Minibinder design against a LysR family transcriptional regulator

The starting design was a 64-residue helical minibinder that lay against a LysR family transcriptional regulator from Enterobacteriaceae, mainly through its second helix. Nothing was tested in the laboratory, so all structures and binding effects here are model predictions.

Target sequence, possibly a single domain of the protein: MELRQLRYFVRIIETGSMGSAAQDLDIGVSALSQQMSRLENELAIRLLQRTSRGVTPTNAGLAFYSQAQLALRHADNAILAAREARLSGHVSVGMAPSTASILGILYPCHAGKLCRCPTACGGKLVR

Starting binder: HPSEADRFREEARRVIRKEKDERELKKLRLYFLRAYAEWAQAGDPRLARAGAEMFEEVMERLAQ

The predicted pose of the binder on its target:
Amino acid sequence: MELRQLRYFVRIIETGSMGSAAQDLDIGVSALSQQMSRLENELAIRLLQRTSRGVTPTNAGLAFYSQAQLALRHADNAILAAREARLSGHVSVGMAPSTASILGILYPCHAGKLCRCPTACGGKLVR
Amino acid sequence: HPSEADRFREEARRVIRKEKDERELKKLRLYFLRAYAEWAQAGDPRLARAGAEMFEEVMERLAQ
């Protein structure tokens, strides 16, 4: 299993379209489809299903998406941490820009309104 | 009083039902997908399930 395959999978799920994902990733649709088949064969698990309406995750694919996104975030954080340590000469706990909730998407929050950050609403006093 | 997941589903359905623009529905699809992922990662299975349910409802709306 490769990080590239996780990035491809995440893009397919988020766009809901193999073609849109291939365009965003600047690769051929058949190459993208082949990589997803390799991933599913290696796991022996169907993650994607094609419908008349596009590509949707299976139940396993939805669960995999949440962990794939987290794994990619940790991989990016590892690179950032290494770069920061090299430049500063020590490991700092500075506010990493790769923390969750930077997407500009409305999230559910208390009081029946949608917010930009689900963790802020879920753990934040909104009274 | 209803749970936080129940309140989320009620508000989400209201927003989904009002939205007629396909482009905006695609934004809601992505929103609920990411809400699911964030709550699943945070270990909140009730909110994660509600997020997944609303994601599916938006997909059903987009299919019409």

On the second helix, Arg29 hydrogen bonded to the backbone of target Ile13 and Glu14, while Leu30, Leu33 and Arg34 gathered around that same glutamate. Binder Leu33, Tyr36 and Ala37 covered a patch formed by target Ile13, Leu62, Tyr65 and Ser66, with Glu38 and Gln41 making polar contacts farther along. From the third helix, Phe55, Met59 and Ala63 met target Pro57, Thr56 and Arg53, respectively.

All mutations were in the binder. Each mutant was compared with the parent sequence, the best design up to that point, and was carried forward only if it improved on it.

Mutant 1. Serine in place of Ala12 was predicted to be neutral. Neither residue made lasting contact with the target from this first-helix position. The binder shifted, bringing its Phe8 and Trp39 against target Tyr107, but to no net advantage.

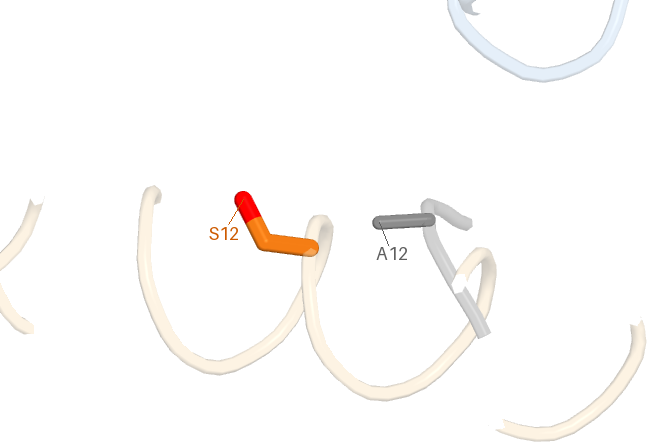
Serine in place of Ala12, with the old side chain gray and the new one orange; target residues, blue in these close-ups, are too distant to appear. In every panel, a dashed line is a polar contact in that particular model; the description keeps to bonds found in a majority of the models.

Mutant 2. With lysine in place of Tyr31, phenylalanine in place of Leu33 and aspartate in place of Glu38, computed binding went down sharply. The complex could not be modelled reliably. In the parent, Tyr31 had rested on target Leu106, Leu33 had nestled among target Ile13, Glu14 and Tyr65, and Glu38 had formed a salt bridge with target Arg73. Added charge, added bulk or shorter reach could each have been responsible.

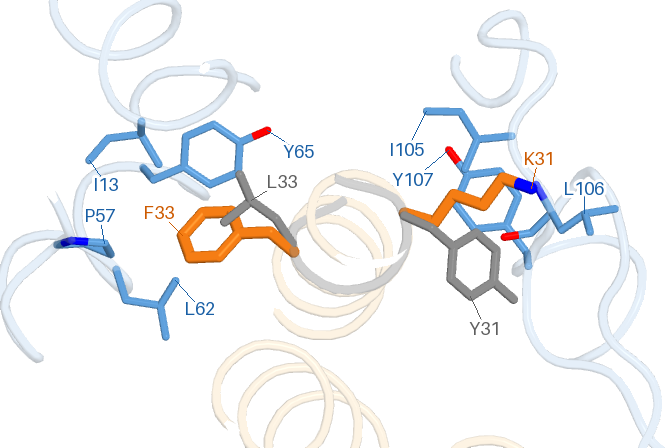
Lysine in place of Tyr31 and phenylalanine in place of Leu33, overlaid on the parent pose near target Ile13, Tyr65 and Leu106.

Mutant 3. Methionine in place of Tyr31 left computed binding essentially unchanged. Although the pose moved, methionine lay against target Leu106 as tyrosine had. This suggested that a sizeable hydrophobic side chain sufficed here, with no need for a ring or hydroxyl. The parent kept its tyrosine.

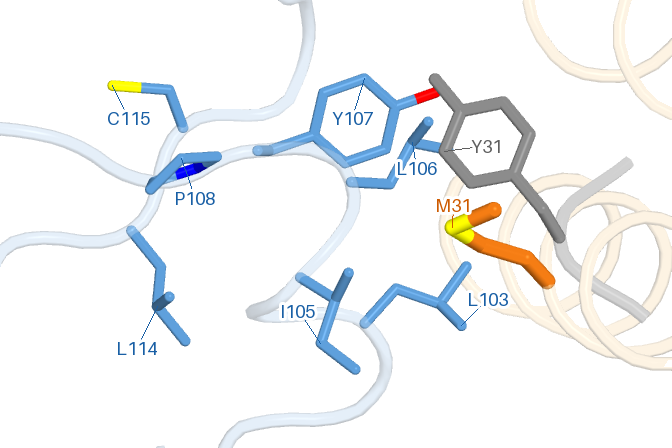
Methionine in place of Tyr31, near target Ile105, Leu106 and Tyr107.

Mutant 4. Aspartate in place of Glu11, with leucines in place of Ala37 and Ala63, was predicted to destabilize the complex severely. No dependable pose emerged. Glu11 had only grazed target Lys113, and the backbone of Ala63 had hydrogen bonded to target Arg53. Ala37 had sat directly against target Tyr65 and Ser66, so crowding by leucine there was a plausible cause, though it was not tested alone.

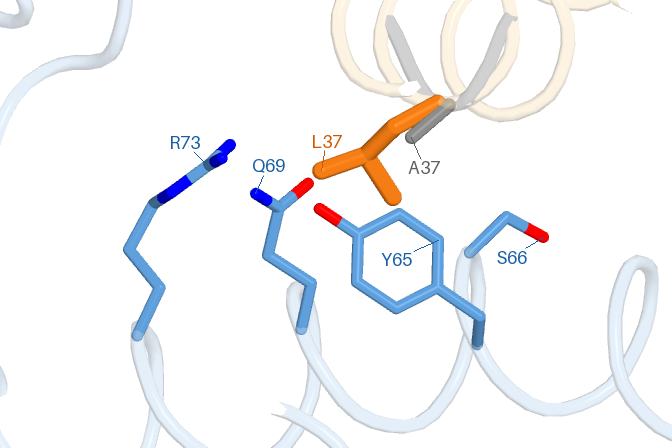
Leucine in place of Ala37, overlaid on the parent pose near target Tyr65, Ser66 and Gln69.

Mutant 5. The mutant with tyrosine in place of Leu33 was predicted to bind far worse. This mutation alone left the binder without a credible placement. The space among target Ile13, Glu14 and Tyr65 that had held leucine was probably too tight for a rigid aromatic ring, which would also fit the result with phenylalanine in mutant 2.

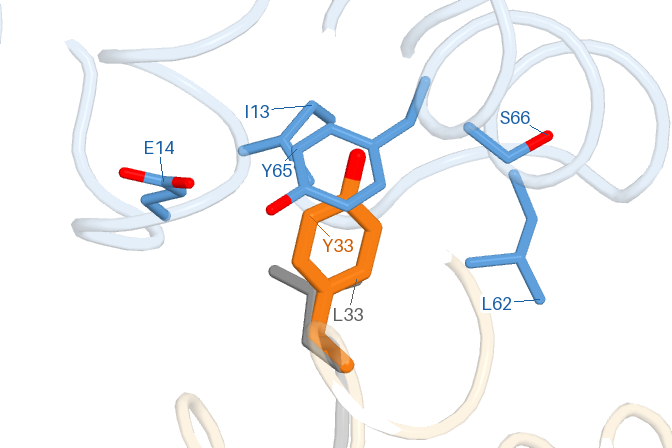
Tyrosine in place of Leu33, overlaid on the parent pose near target Ile13, Glu14 and Tyr65.

Mutant 6. Glutamine in place of Glu4, histidine in place of Phe8 and aspartate in place of Glu38 were together predicted to be deleterious. In the shifted pose, position 4 stayed off the target and His8 gained a hydrogen bond to the backbone of target Leu106. Asp38, one methylene shorter than glutamate, lost the salt bridge and merely brushed target Arg73. That loss may have outweighed the new bond.

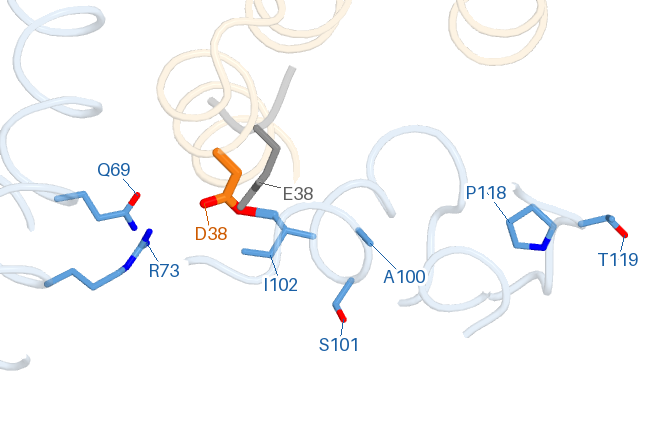
Aspartate in place of Glu38, near target Gln69, Arg73 and Ile102.

Mutant 7. Computed binding fell steeply with lysine in place of Arg7, glycine in place of Ala35 and threonine in place of Ala37. The binder's position became uncertain. Arg7 had hardly reached target His110, and Ala35 had made no stable contact, but glycine can weaken a helix. Threonine also put a branched side chain where alanine had fitted against target Tyr65 and Ser66. Either effect could have contributed.

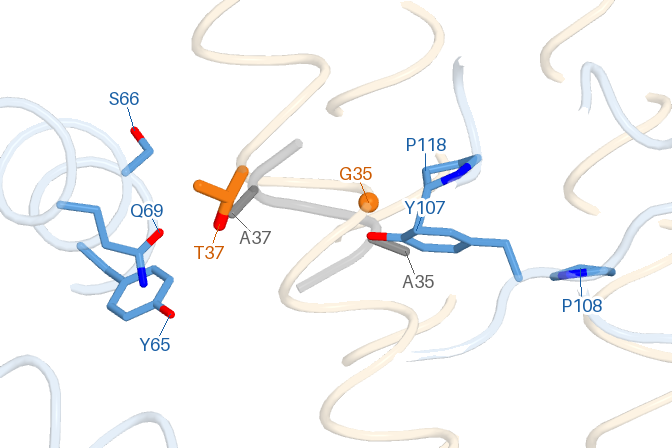
Threonine in place of Ala37 and glycine in place of Ala35, with target Tyr65, Ser66, Gln69 and Tyr107.

Mutant 8. Glutamine in place of Arg29 was predicted to destabilize the complex. Arginine had hydrogen bonded to the backbone of target Ile13 and Glu14, near the end of a helix, where exposed carbonyl oxygens suit a positively charged donor. The shorter, neutral glutamine gave no trustworthy pose, suggesting that arginine's reach and guanidinium group helped anchor the binder.

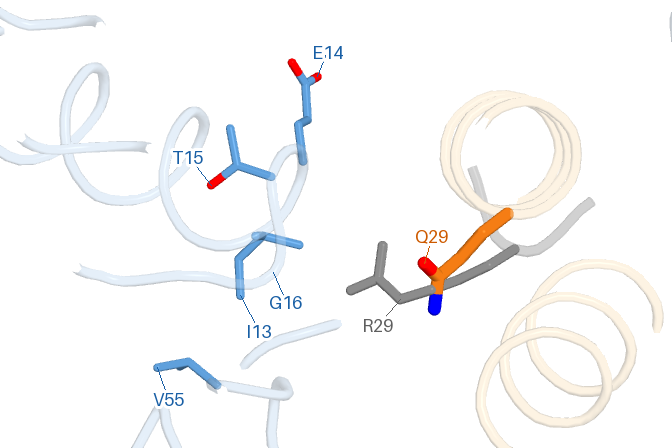
Glutamine in place of Arg29, near target Ile13, Glu14, Thr15 and Gly16.

Mutant 9. With aspartate in place of Gln41, the binder was predicted to bind worse. Glutamine had hydrogen bonded to target Gln69, Arg73 and the backbone of Ser66. After a shift in pose, aspartate retained only the packing against target Leu70. It is shorter and cannot donate a hydrogen bond to a backbone carbonyl, which likely explained the loss.

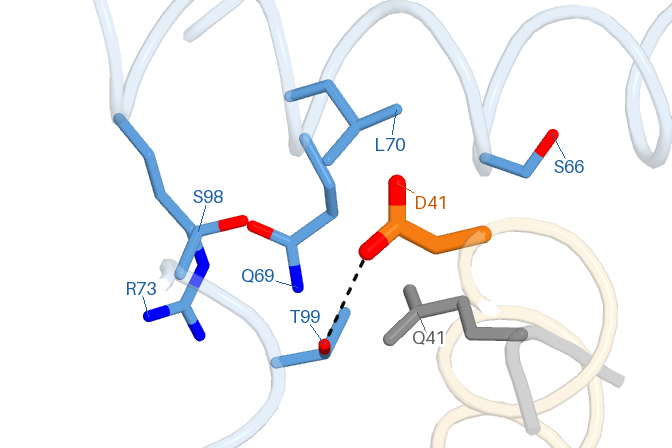
Aspartate in place of Gln41, near target Ser66, Gln69, Leu70 and Arg73.

Mutant 10. Glutamine in place of Glu4, arginine in place of Leu30 and glycine in place of Tyr31 lowered computed binding. Position 4 again made no contact. Whereas Leu30 had leaned on target Glu14, Arg30 came close to the like charge of target Arg11, and Gly31 gave up the contact with target Leu106. The binder moved so that its Phe32 met Leu106 and its Arg29 bonded to the backbone of target Thr15, apparently without making up the difference.

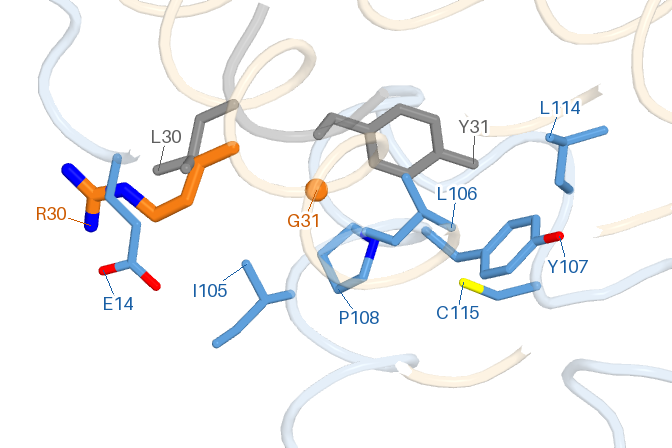
Glycine in place of Tyr31 and arginine in place of Leu30, near target Glu14, Leu106 and Tyr107.

Mutant 11. Isoleucine in place of Leu33, phenylalanine in place of Trp39 and leucine in place of Met59 were predicted to stabilize the complex. Ile33 kept target Ile13 and Tyr65 but let go of Glu14, Phe39 lightly touched target Tyr107, and Leu59 still lay on target Thr56. As the pose adjusted, binder Glu11 met target Lys113 and binder Arg29 reached the backbone of target Val55. These conservative hydrophobic swaps may have refined the fit, although none could be credited separately. This mutant became the parent sequence.

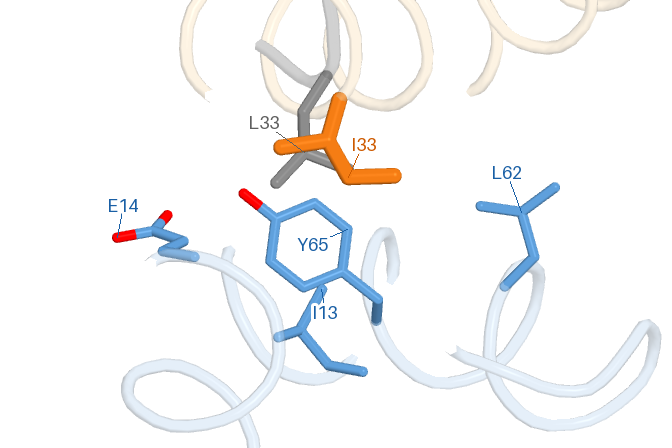
Isoleucine in place of Leu33, near target Ile13, Glu14, Leu62 and Tyr65.

Mutant 12. Histidines in place of Leu30, Ala40 and Leu59 were predicted to be deleterious. His30 stayed against target Glu14, His40 hydrogen bonded to target Ser66, and His59 added a bond to the backbone of target Arg53. However, the binder shifted, and its Arg29 exchanged the backbone of target Ile13, Glu14 and Val55 for that of Thr15. The contacts did not clearly explain the decline; burying polar rings may have cost more than the new bonds returned.

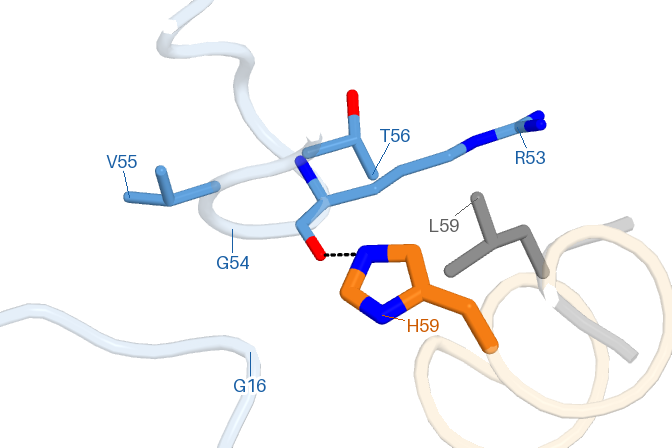
Histidine in place of Leu59, near target Arg53, Val55 and Thr56.

Mutant 13. Computed binding went down with glutamate in place of Phe8, arginine in place of Glu11 and glycine in place of Ala40. In an altered pose, Glu8 lay on target Pro118, Arg11 lost the contact glutamate had made with target Lys113, and Gly40 no longer brushed target Ser66. Binder Tyr31 also came away from target Leu106. Reversing a charge near a lysine and putting glycine in a helix were both possible causes.

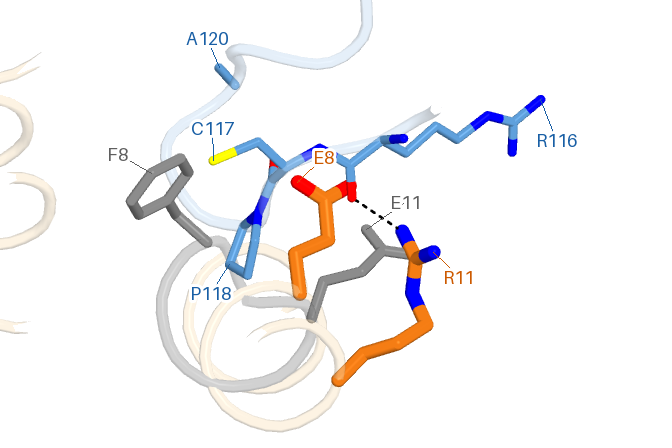
Glutamate in place of Phe8 and arginine in place of Glu11, with the parent binder overlaid on the new pose near target Arg116 and Pro118.

Mutant 14. The mutant with valine in place of Arg29, leucine in place of Glu38 and asparagine in place of Gln41 was predicted to bind much worse. It had no well-defined pose. Glu38 had been only loosely engaged in this parent, but valine could not reproduce arginine's hydrogen bonds, and asparagine may have been too short for target Ser66 and Gln69. Both readings agreed with mutants 8 and 9.

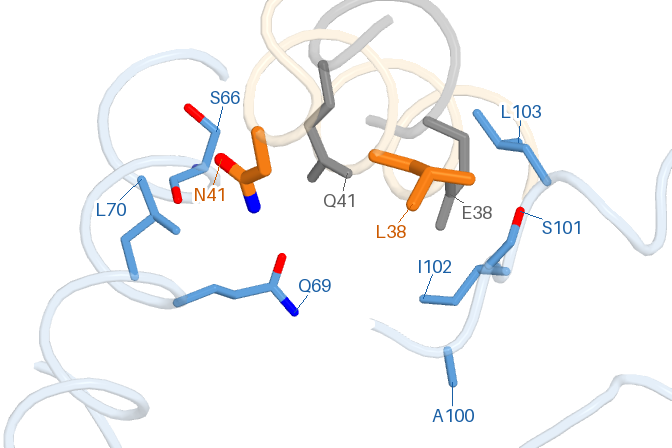
Asparagine in place of Gln41 and leucine in place of Glu38, near target Ser66, Gln69, Leu70 and Ile102.

Mutant 15. Lysines in place of Arg29 and Leu59, with serine in place of Tyr36, were predicted to be strongly deleterious. The binder could not be placed with confidence. Lys29 preserved the charge but not the broad guanidinium donor, Ser36 removed the ring that had covered target Leu62, and Lys59 put a charge where leucine had met target Thr56. Their individual costs remained unknown.

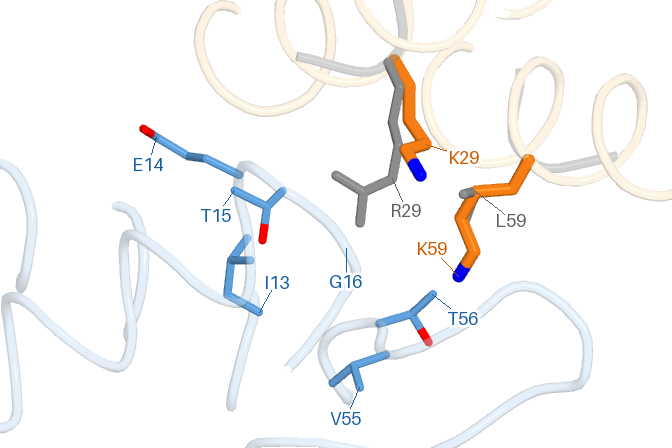
Lysines in place of Arg29 and Leu59, overlaid on the parent pose near target Ile13, Glu14, Val55 and Thr56.

Mutant 16. With aspartate in place of Glu60, computed binding went up. Glutamate had made no persistent contact, whereas aspartate formed a salt bridge with target Arg53, as now did binder Glu56. The shorter side chain probably held its carboxylate in a better position for that arginine. Binder Phe8 also met target Leu106, and Arg29 switched to the backbone of target Thr15, showing that this switch, also seen in mutant 12, need not be harmful. The mutation was carried into the parent sequence.

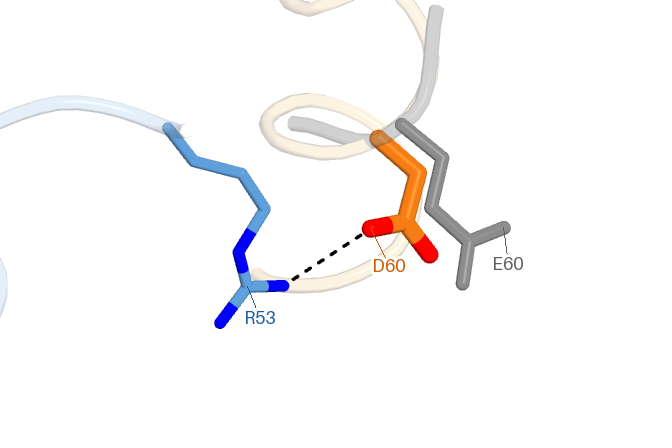
Aspartate in place of Glu60, with target Arg53.

Mutant 17. Leucine in place of Arg34, tryptophan in place of Phe39 and tyrosine in place of Ala63 were predicted to destabilize the complex greatly. No convincing pose was found. Arg34, though near the like charge of target Arg11, had made a salt bridge with target Glu14 that leucine could not. Phe39 had by now settled against target Ile102 and Leu103, and Ala63 had skimmed target Arg53, so larger rings might have crowded either site, although the starting design had accommodated Trp39.

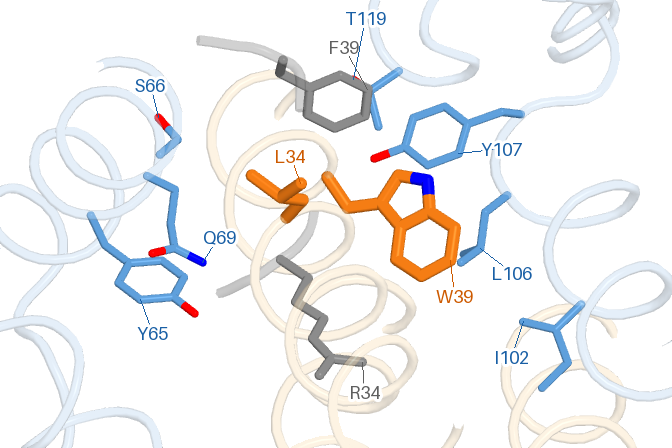
Leucine in place of Arg34 and tryptophan in place of Phe39, with target Tyr65, Ile102 and Leu106.

Mutant 18. Serine in place of Ala12, with valines in place of Leu30 and Ala52, was predicted to be beneficial. Val30 kept the contact with target Glu14, and Val52 pressed against target Leu62, which alanine had scarcely reached. The pose shifted: binder Arg29 regained the backbone of target Glu14, Tyr36 met target Ser66, and Phe32 left target Leu114. Ser12 made no stable contact and had been neutral in mutant 1, so the valines were the likelier source of the gain. All three mutations were kept.

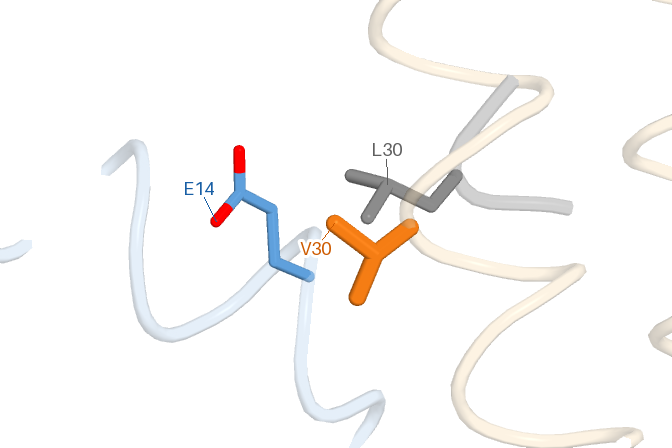
Valine in place of Leu30, with target Glu14.

Mutant 18, which also carried the mutations of mutants 11 and 16, was the best design overall. It had a confidently modelled interface and was predicted to bind far better than the starting design.

Final binder: HPSEADRFREESRRVIRKEKDERELKKLRVYFIRAYAEFAQAGDPRLARAGVEMFEEVLDRLAQ

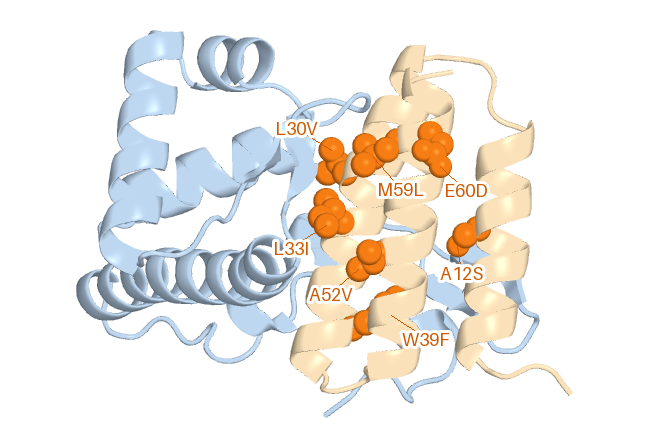
The final complex, with the target pale blue, the binder pale orange and the side chains that differ from the start as orange spheres.

The predictions favored a second helix held by polar contacts at both ends: Arg29 on the backbone of target Glu14 and Thr15, Arg34 paired with target Glu14, and Gln41 on target Ser66 and Leu70. Between them, they favored an aliphatic residue at binder position 33 against target Ile13 and Tyr65, with a small Ala37 and an aromatic Tyr36 alongside. Binder position 30 suited valine or leucine, and position 31 tyrosine or methionine against target Leu106. On the third helix, the preferred design had hydrophobic Val52, Phe55 and Leu59 against target Leu62, Pro57 and Arg53, respectively, and a short acidic side chain at position 60 paired with that arginine.

The clearest predicted penalties, each from a single mutation, came from tyrosine at binder position 33, glutamine at 29 and aspartate at 41. With less certainty, because the mutations came in groups, the predictions also argued against larger residues at 37 and 63, polar or positive ones at 30 and 59, glycine in the second helix, and the loss of Arg34 or Tyr36.